User: The target is the YhcG N-terminal domain-containing protein from Bacteroidota.

Target sequence: MERALHNIDENLLESIKHIFLNARKNVTQKINQDLILTYWQIGKEIVETEQKNNIDNQTSRQIILNLSKQLTNEIGKGFSRSNLFNMRKFYIEYPNVQTLSGHLGNKPTGI

Starting minibinder: SEEVREEFLKDLRELMEKYGMSEESIERILSFFREQNDVTPDEYLLVAWGSLINYIAEYGEAEEKEEENLKLMDEAFELLRKVKKKLQ

Predicted complex (target, then binder):
């Protein structure tokens, strides 16, 4: 009886660990998916603002440099000059990702 | 298809290794593709590109790494253009 209770405790422990660690993994994957779409949306905002105001490339570089400084100060990491340029390029190369957002938002396991 | 996917994953791994990414980070990014049965061309682009931006946000934001990060992403774009071409 005591040996059977010990085995039940060990099995219950492993089951609870599995449940919790899988939930943590799933939350992390969903956060990453949301950030990917957010980076695209930031790129979209930059490009559409540039197009609406007829911003040339030199002015765009200055805007991004200023955004990088302000966003880093107000929000935190993730908004380096290179990351903002890469978000901008992301939208330019793939402007139809709105169709893809339906695919990513409905697939919690990796996309 | 599967052959294009496996070639892309190999090239992406080699790129991430070239830029010194940890094995843990590399496997986290590659696992997105292994957990899906079908991956559309746009999903290759979105997941690979966004995952690299997120990696840089977590680990690569030092000023001296900005040029290296830009080169990494330019090389990643070239890989993604190849995959898009092969899947068309």
């Amino acid at each position: 009886m005591e040996r059977a209770l010990h085995n039940i405790d060990e099995n219950l422990l492993e089951s609870i660990k599995h449940i919790f660690l899988n939930a943590r993994k799933n939350v992390t994957q969903k956060i990453n998916q949301d950030l990917i779409l957010t980076y695209w949306q930031i790129g979209k905002e930059i490009v559409e603002t540039e197009q609406k105001n007829n911003i040339d490339n030199q002015t765009s570089r200055q805007i991004i440099l200023n955004l990088s400084k302000q966003l880093t100060n107000e929000i935190g990491k993730g908004f380096s000059r290179s990351n903002l340029f890469n978000m901008r390029k992301f939208y330019i190369e793939y402007p139809n990702v709105q169709t893809l957002s339906g695919h990513l938002g409905n697939k919690p396991t990796g996309i | 298809s599967e052959e294009v996917r496996e070639e892309f994953l190999k090239d992406l791994r080699e790129l991430m290794e070239k830029y010194g990414m940890s094995e843990e980070s590399i496997e986290r990014i590659l696992s997105f593709f292994r957990e899906q049965n079908d991956v559309t061309p746009d999903e290759y682009l979105l997941v690979a590109w966004g995952s690299l931006i997120n990696y840089i946000a977590e680990y690569g934001e030092a000023e001296e790494k900005e040029e290296e990060n830009l080169k990494l992403m330019d090389e990643a774009f070239e890989l993604l253009r190849k995959v898009k071409k092969k899947l068309q």

All structures and binding outcomes here are computed predictions, not experimental measurements.

How does p.Leu70Glu fare in the binder?

Advisor: It scores level with the starting design, which remains the incumbent. In helix 4, Leu70 rests against the target's Ser82 and Phe85. Glutamate keeps Ser82 but exchanges Phe85 for a salt bridge with target Arg81, so the charge pair may offset the lost hydrophobic contact.

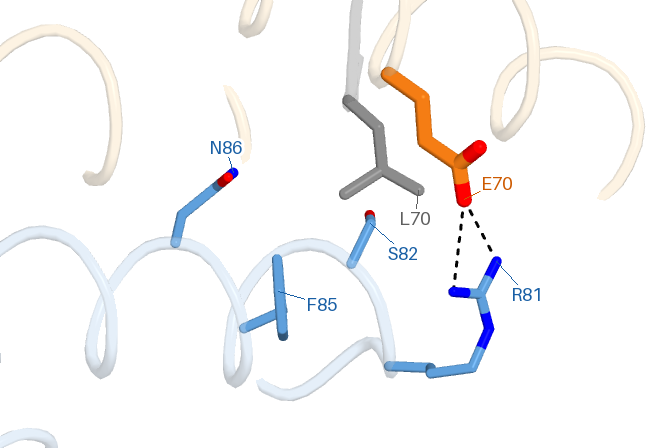
The p.Leu70Glu site, with the old side chain in gray, the new one in orange, and target Arg81, Ser82, Phe85 and Asn86 in blue. Throughout, dashed lines are the polar contacts of just the one model drawn; a bond that most other predictions lack is treated as absent in the text.

User: What about p.Glu66Lys together with p.Asp74Asn?

Advisor: This candidate scores below the incumbent. Both helix 4 acids form salt bridges, Glu66 with target Arg81 and Asp74 with target Lys89. With one charge reversed and the other removed, the binder cannot be placed reliably. Poorer charge matching is a plausible cause, though the pair does not separate the two effects.

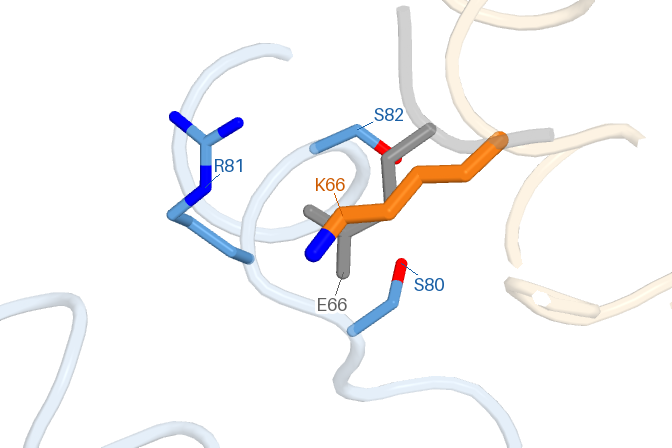
The p.Glu66Lys mutation near target Ser80, Arg81 and Ser82, with the candidate overlaid on the earlier pose.

User: What does p.Trp49Asn do?

Advisor: The result is a tie, so tryptophan stays. Trp49, in helix 3, lies against target Asn86 and Phe90 and hydrogen-bonds to the Asn86 backbone. Asparagine retains Phe90 and hydrogen-bonds to target Tyr94 instead, while binder Ile53 also reaches Phe90. The large ring appears dispensable.

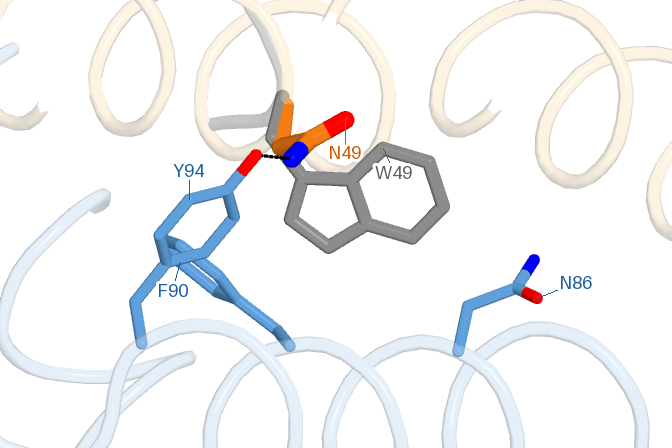
The p.Trp49Asn site with target Asn86, Phe90 and Tyr94.

User: And p.Glu43Phe?

Advisor: It scores about the same and is not kept. This helix 3 position trades a salt bridge with target Lys107 for packing against His103, and binder Phe32 picks up target Gln29 and Gln33. The gains and losses seem to balance.

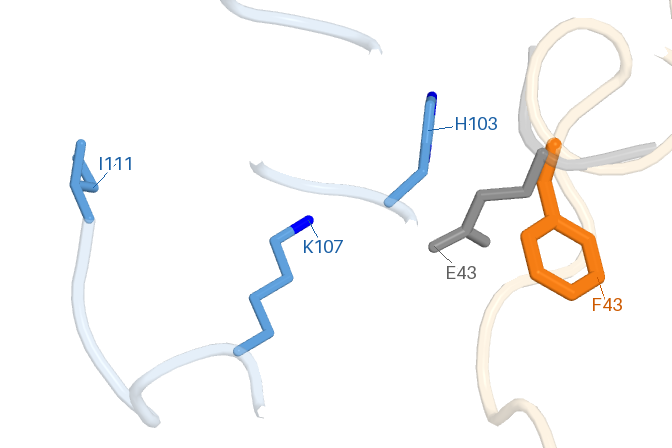
The p.Glu43Phe site with target His103, Lys107 and Ile111.

User: How does p.Glu66Lys do alone?

Advisor: On its own it scores below the incumbent. Lysine replaces the acid that pairs with target Arg81, and no dependable bound arrangement emerges. Repulsion between the positive charges is a reasonable inference. The reversal is harmful without any change at binder Asp74.

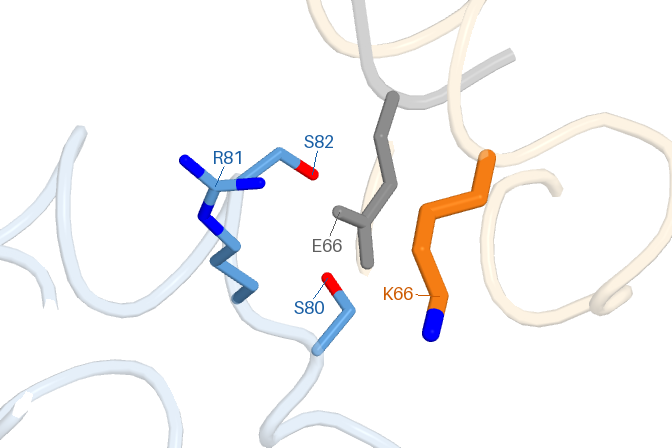
The p.Glu66Lys site with target Ser80, Arg81 and Ser82.

User: What happens with p.Arg81Lys in the binder?

Advisor: The candidate draws level, leaving the incumbent in place. The binder's Arg81, in helix 4, forms a salt bridge with target Glu93, whereas lysine finds no lasting partner. That bridge may contribute little, or new contacts from binder Asp42 and Leu46 to target Tyr94 may compensate.

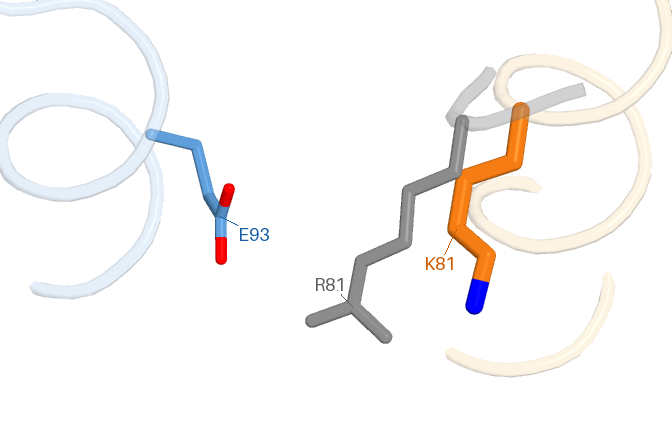
The binder's p.Arg81Lys mutation beside target Glu93.

User: How about p.Asp42Tyr?

Advisor: Tyrosine here scores below the incumbent. Asp42, in helix 3, sits against target Leu100, but the mutant's placement is too uncertain to assign contacts. The ring may be too bulky, or the helix may miss an aspartate near its start; the contacts cannot settle this.

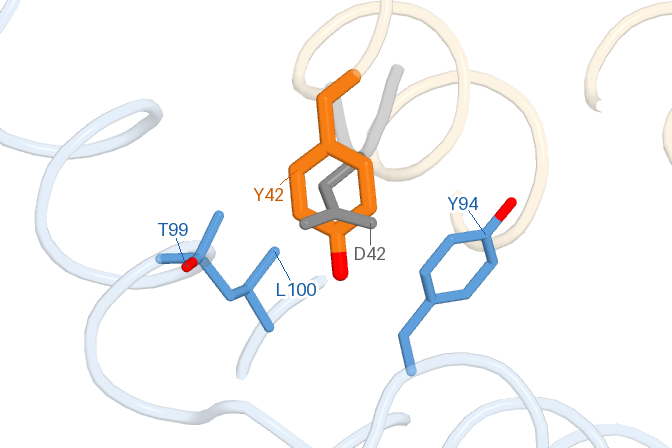
The p.Asp42Tyr site with target Tyr94, Thr99 and Leu100.

User: What comes of combining p.Glu43Asp and p.Asp74Asn?

Advisor: Together they score below the incumbent. The original acids pair with target Lys107 and Lys89, respectively. Shortening one and neutralizing the other could disrupt both bridges, but there is no trustworthy pose to inspect. Neither mutation is isolated, so neither can take the blame.

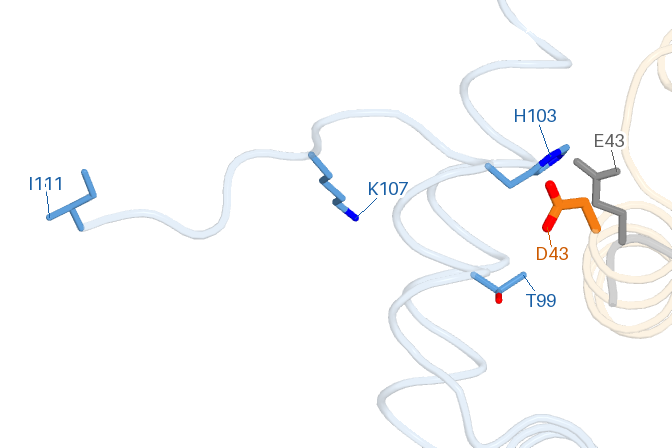
The p.Glu43Asp site with target Thr99, His103, Lys107 and Ile111.

User: Where does p.Glu61Asp land?

Advisor: About even with the incumbent, so Glu61 stays. From its loop, glutamate hydrogen-bonds to the backbone of target Gly78 and Ser80 and to the Ser80 side chain. Aspartate preserves these bonds and adds the Phe79 backbone. Either acid seems able to present a carboxylate to this target loop.

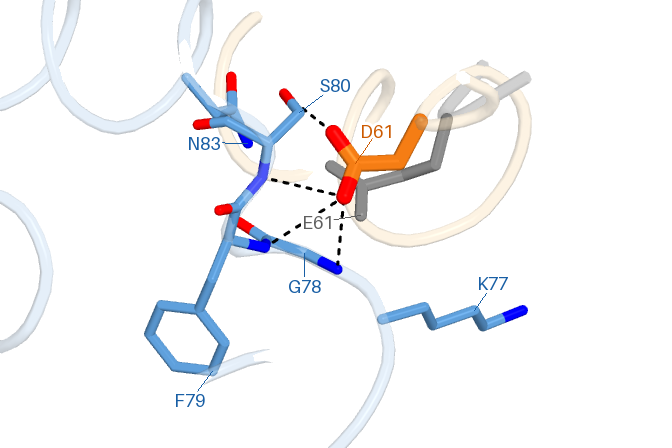
The p.Glu61Asp site with target Lys77, Gly78, Phe79, Ser80 and Asn83.

User: And p.Trp49Leu?

Advisor: It scores on a par with the incumbent and is set aside. Leucine gives up tryptophan's contacts with target Asn86 and settles against Phe90 and Tyr94. As with asparagine, binder Ile53 gains Phe90, which may help make up for the smaller side chain.

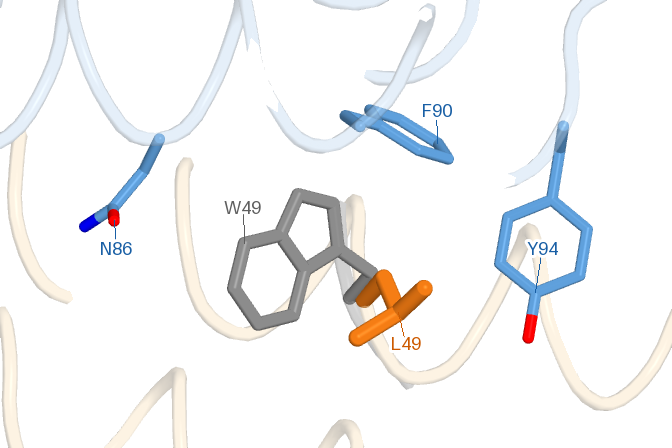
The p.Trp49Leu site with target Asn86, Phe90 and Tyr94.

User: What about p.Leu46Phe with p.Trp49Tyr?

Advisor: This pair scores above the incumbent, and both mutations carry forward. In helix 3, Leu46 touches target Ile36, Phe90, Val97 and Leu104. Phenylalanine reaches Ile36, Leu37, Trp40, Phe90, Tyr94, Leu100 and Leu104. Tyr49 keeps target Phe90 but loses Asn86, and binder Ile53 gains Phe90. Fuller occupation of the hydrophobic pocket plausibly helps, although the benefit cannot be assigned to either mutation alone.

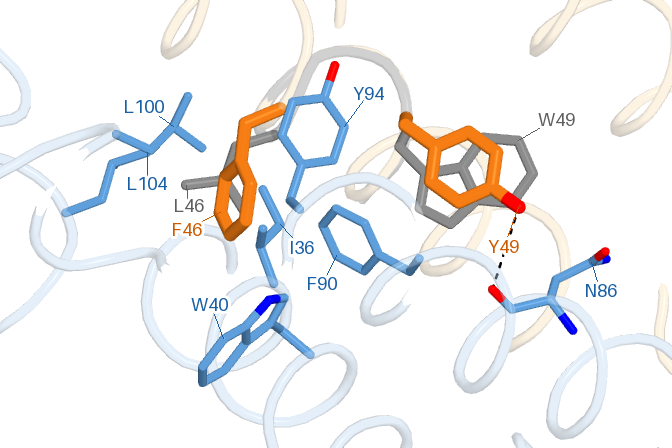
The p.Leu46Phe and p.Trp49Tyr sites among target Ile36, Trp40, Asn86, Phe90, Tyr94, Leu100 and Leu104.

User: On that background, how does p.Glu43Leu fare?

Advisor: There is no clear change, and glutamate stays. In this incumbent, Glu43 lies against target Leu100 and His103 and hydrogen-bonds to the histidine. Leucine touches Leu104 instead. Like the phenylalanine result, this suggests that hydrophobic contact can stand in for polar contact here without adding anything.

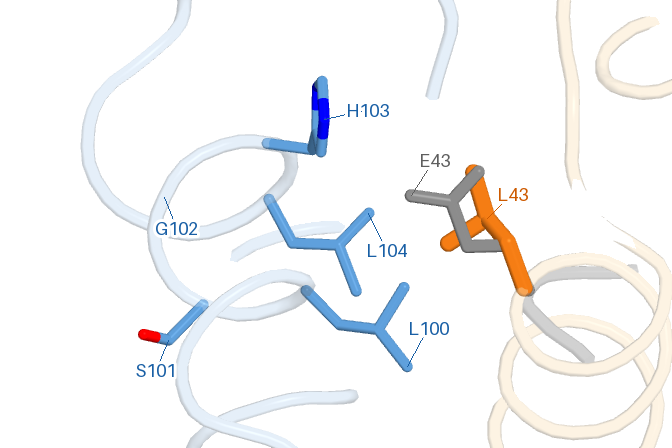
The p.Glu43Leu site with the target stretch from Leu100 to Leu104.

User: What does p.Phe77Leu do?

Advisor: Leucine scores above the incumbent and is adopted. Phe77, in helix 4, leans on target Lys89 and Glu93, while Leu77 touches only Glu93 in this candidate. A smaller aliphatic group may fit more easily beside these long charged side chains, but the contacts alone do not explain the gain.

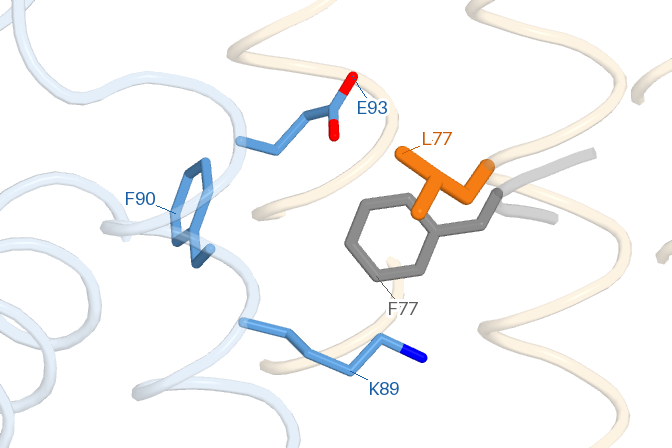
The p.Phe77Leu site with target Lys89, Phe90 and Glu93.

User: How about p.Ala57Asp?

Advisor: It scores far below the incumbent. Ala57, in helix 3, fits against target Gly78, whereas aspartate only grazes Gly78 and Asn83. Binder Ile53 also loses its backbone hydrogen bond to target Asn83, and binder Glu66 loses its bond to the target's Ser82 backbone while pairing with Arg81. A larger, charged group probably disturbs this close approach.

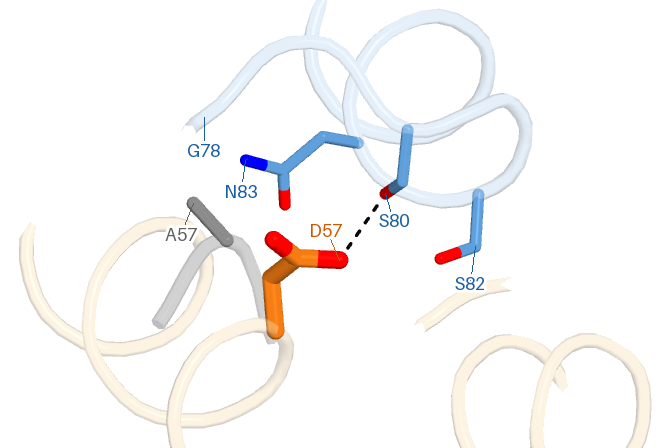
The p.Ala57Asp site with target Gly78, Ser80, Ser82 and Asn83, the old binder overlaid on the new pose.

User: And p.Ala57Glu?

Advisor: Glutamate also scores far below, so alanine stays. It touches target Gly78 and Asn83 and hydrogen-bonds to Ser80, but its neighbors pay for it. Binder Ile53 loses its bond to Asn83, Ile56 loses its packing there, and Glu61 loses its bond to the Gly78 backbone. Both acids seem poorly accommodated, whether through size, charge or both.

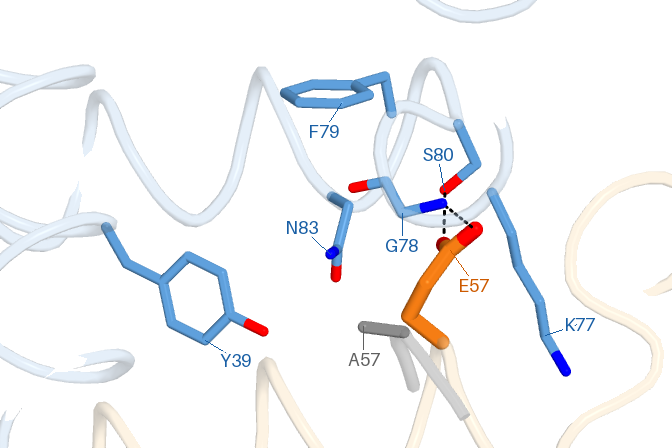
The p.Ala57Glu site with target Tyr39, Gly78, Ser80 and Asn83.

User: What happens with p.Glu35Thr?

Advisor: The two designs score alike, and the incumbent stands. Glu35, in helix 2, makes a salt bridge with target Lys25 and a hydrogen bond with Gln29. Threonine holds no persistent contact, suggesting that these polar links add little, perhaps because water competes for them.

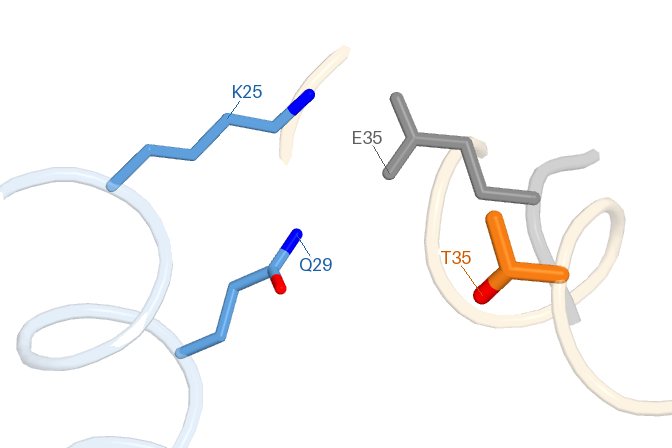
The p.Glu35Thr site with target Lys25 and Gln29.

User: Where does p.Asp38Pro land?

Advisor: It scores above the incumbent and takes its place. Asp38, in the loop between helices 2 and 3, hydrogen-bonds to target His103. Proline has no stable contact of its own, but binder Phe32 now nestles against target Asn32, Gln33 and Ile36, while binder Phe46 loses target Trp40 and Val97. Proline restricts the backbone, so it may favor a loop shape that brings helix 2 against the target.

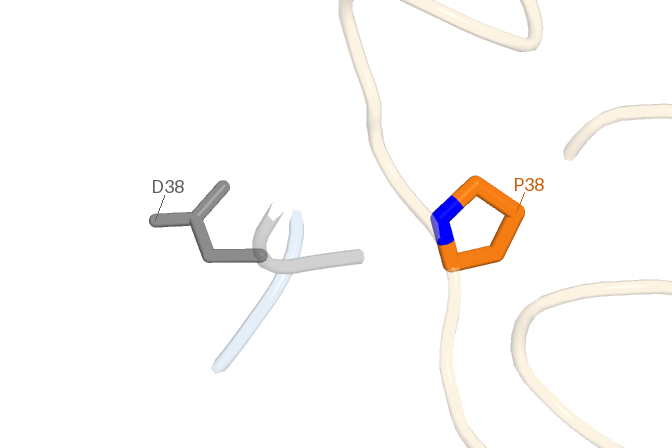
The p.Asp38Pro site, with the old binder overlaid on the new pose and no target residue near enough to draw.

User: What about p.Phe32Lys?

Advisor: That candidate scores far below the incumbent. The helix 2 ring lies against target Asn32, Gln33 and Ile36, whereas lysine merely brushes Asn32 and Ile36. Binder Glu61 and Glu66 also lose hydrogen bonds to the target backbone at Phe79 and Ser82, respectively. A flexible, charged chain probably cannot replace the ring's broad nonpolar face.

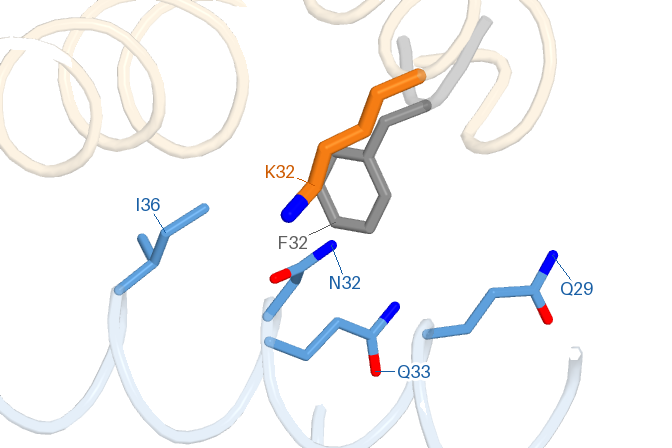
The p.Phe32Lys site with target Gln29, Asn32, Gln33 and Ile36.

User: Which design is best overall?

Advisor: The one carrying p.Asp38Pro, p.Leu46Phe, p.Trp49Tyr and p.Phe77Leu. It scores far above the start, and its interface is predicted with confidence.

Final sequence: SEEVREEFLKDLRELMEKYGMSEESIERILSFFREQNPVTPDEYLFVAYGSLINYIAEYGEAEEKEEENLKLMDEALELLRKVKKKLQ

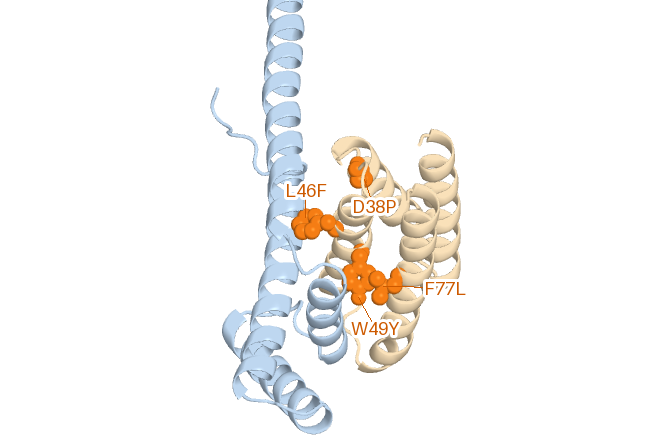
The whole final complex, with the target in pale blue, the binder in pale orange and the side chains that differ from the start as orange spheres.

User: What does this target want from a binder?

Advisor: The predictions favor a hydrophobic center on helix 3. Binder Phe46 occupies the pocket lined by target Ile36, Leu37, Phe90, Tyr94, Leu100 and Leu104, with binder Tyr49 and Ile53 also covering Phe90. On either side, they favor phenylalanine at binder position 32 against target Ile36, proline in the loop at 38, and leucine over phenylalanine at 77.

Polar contacts border that center. Either acid at binder position 61 suits the target backbone from Gly78 to Ser80. In the best design, binder Asn54 hydrogen-bonds to target Tyr39, Glu66 to target Ser82, and Asp74 pairs with target Lys89, although the individual worth of Asn54 and Asp74 is untested. Binder positions 35, 43, 49, 70 and 81 tolerate the single substitutions tried.

The predictions favor keeping a small alanine at binder position 57 and avoiding acids there, lysine at 32 or 66, tyrosine at 42, and the pairing of Asp43 with Asn74.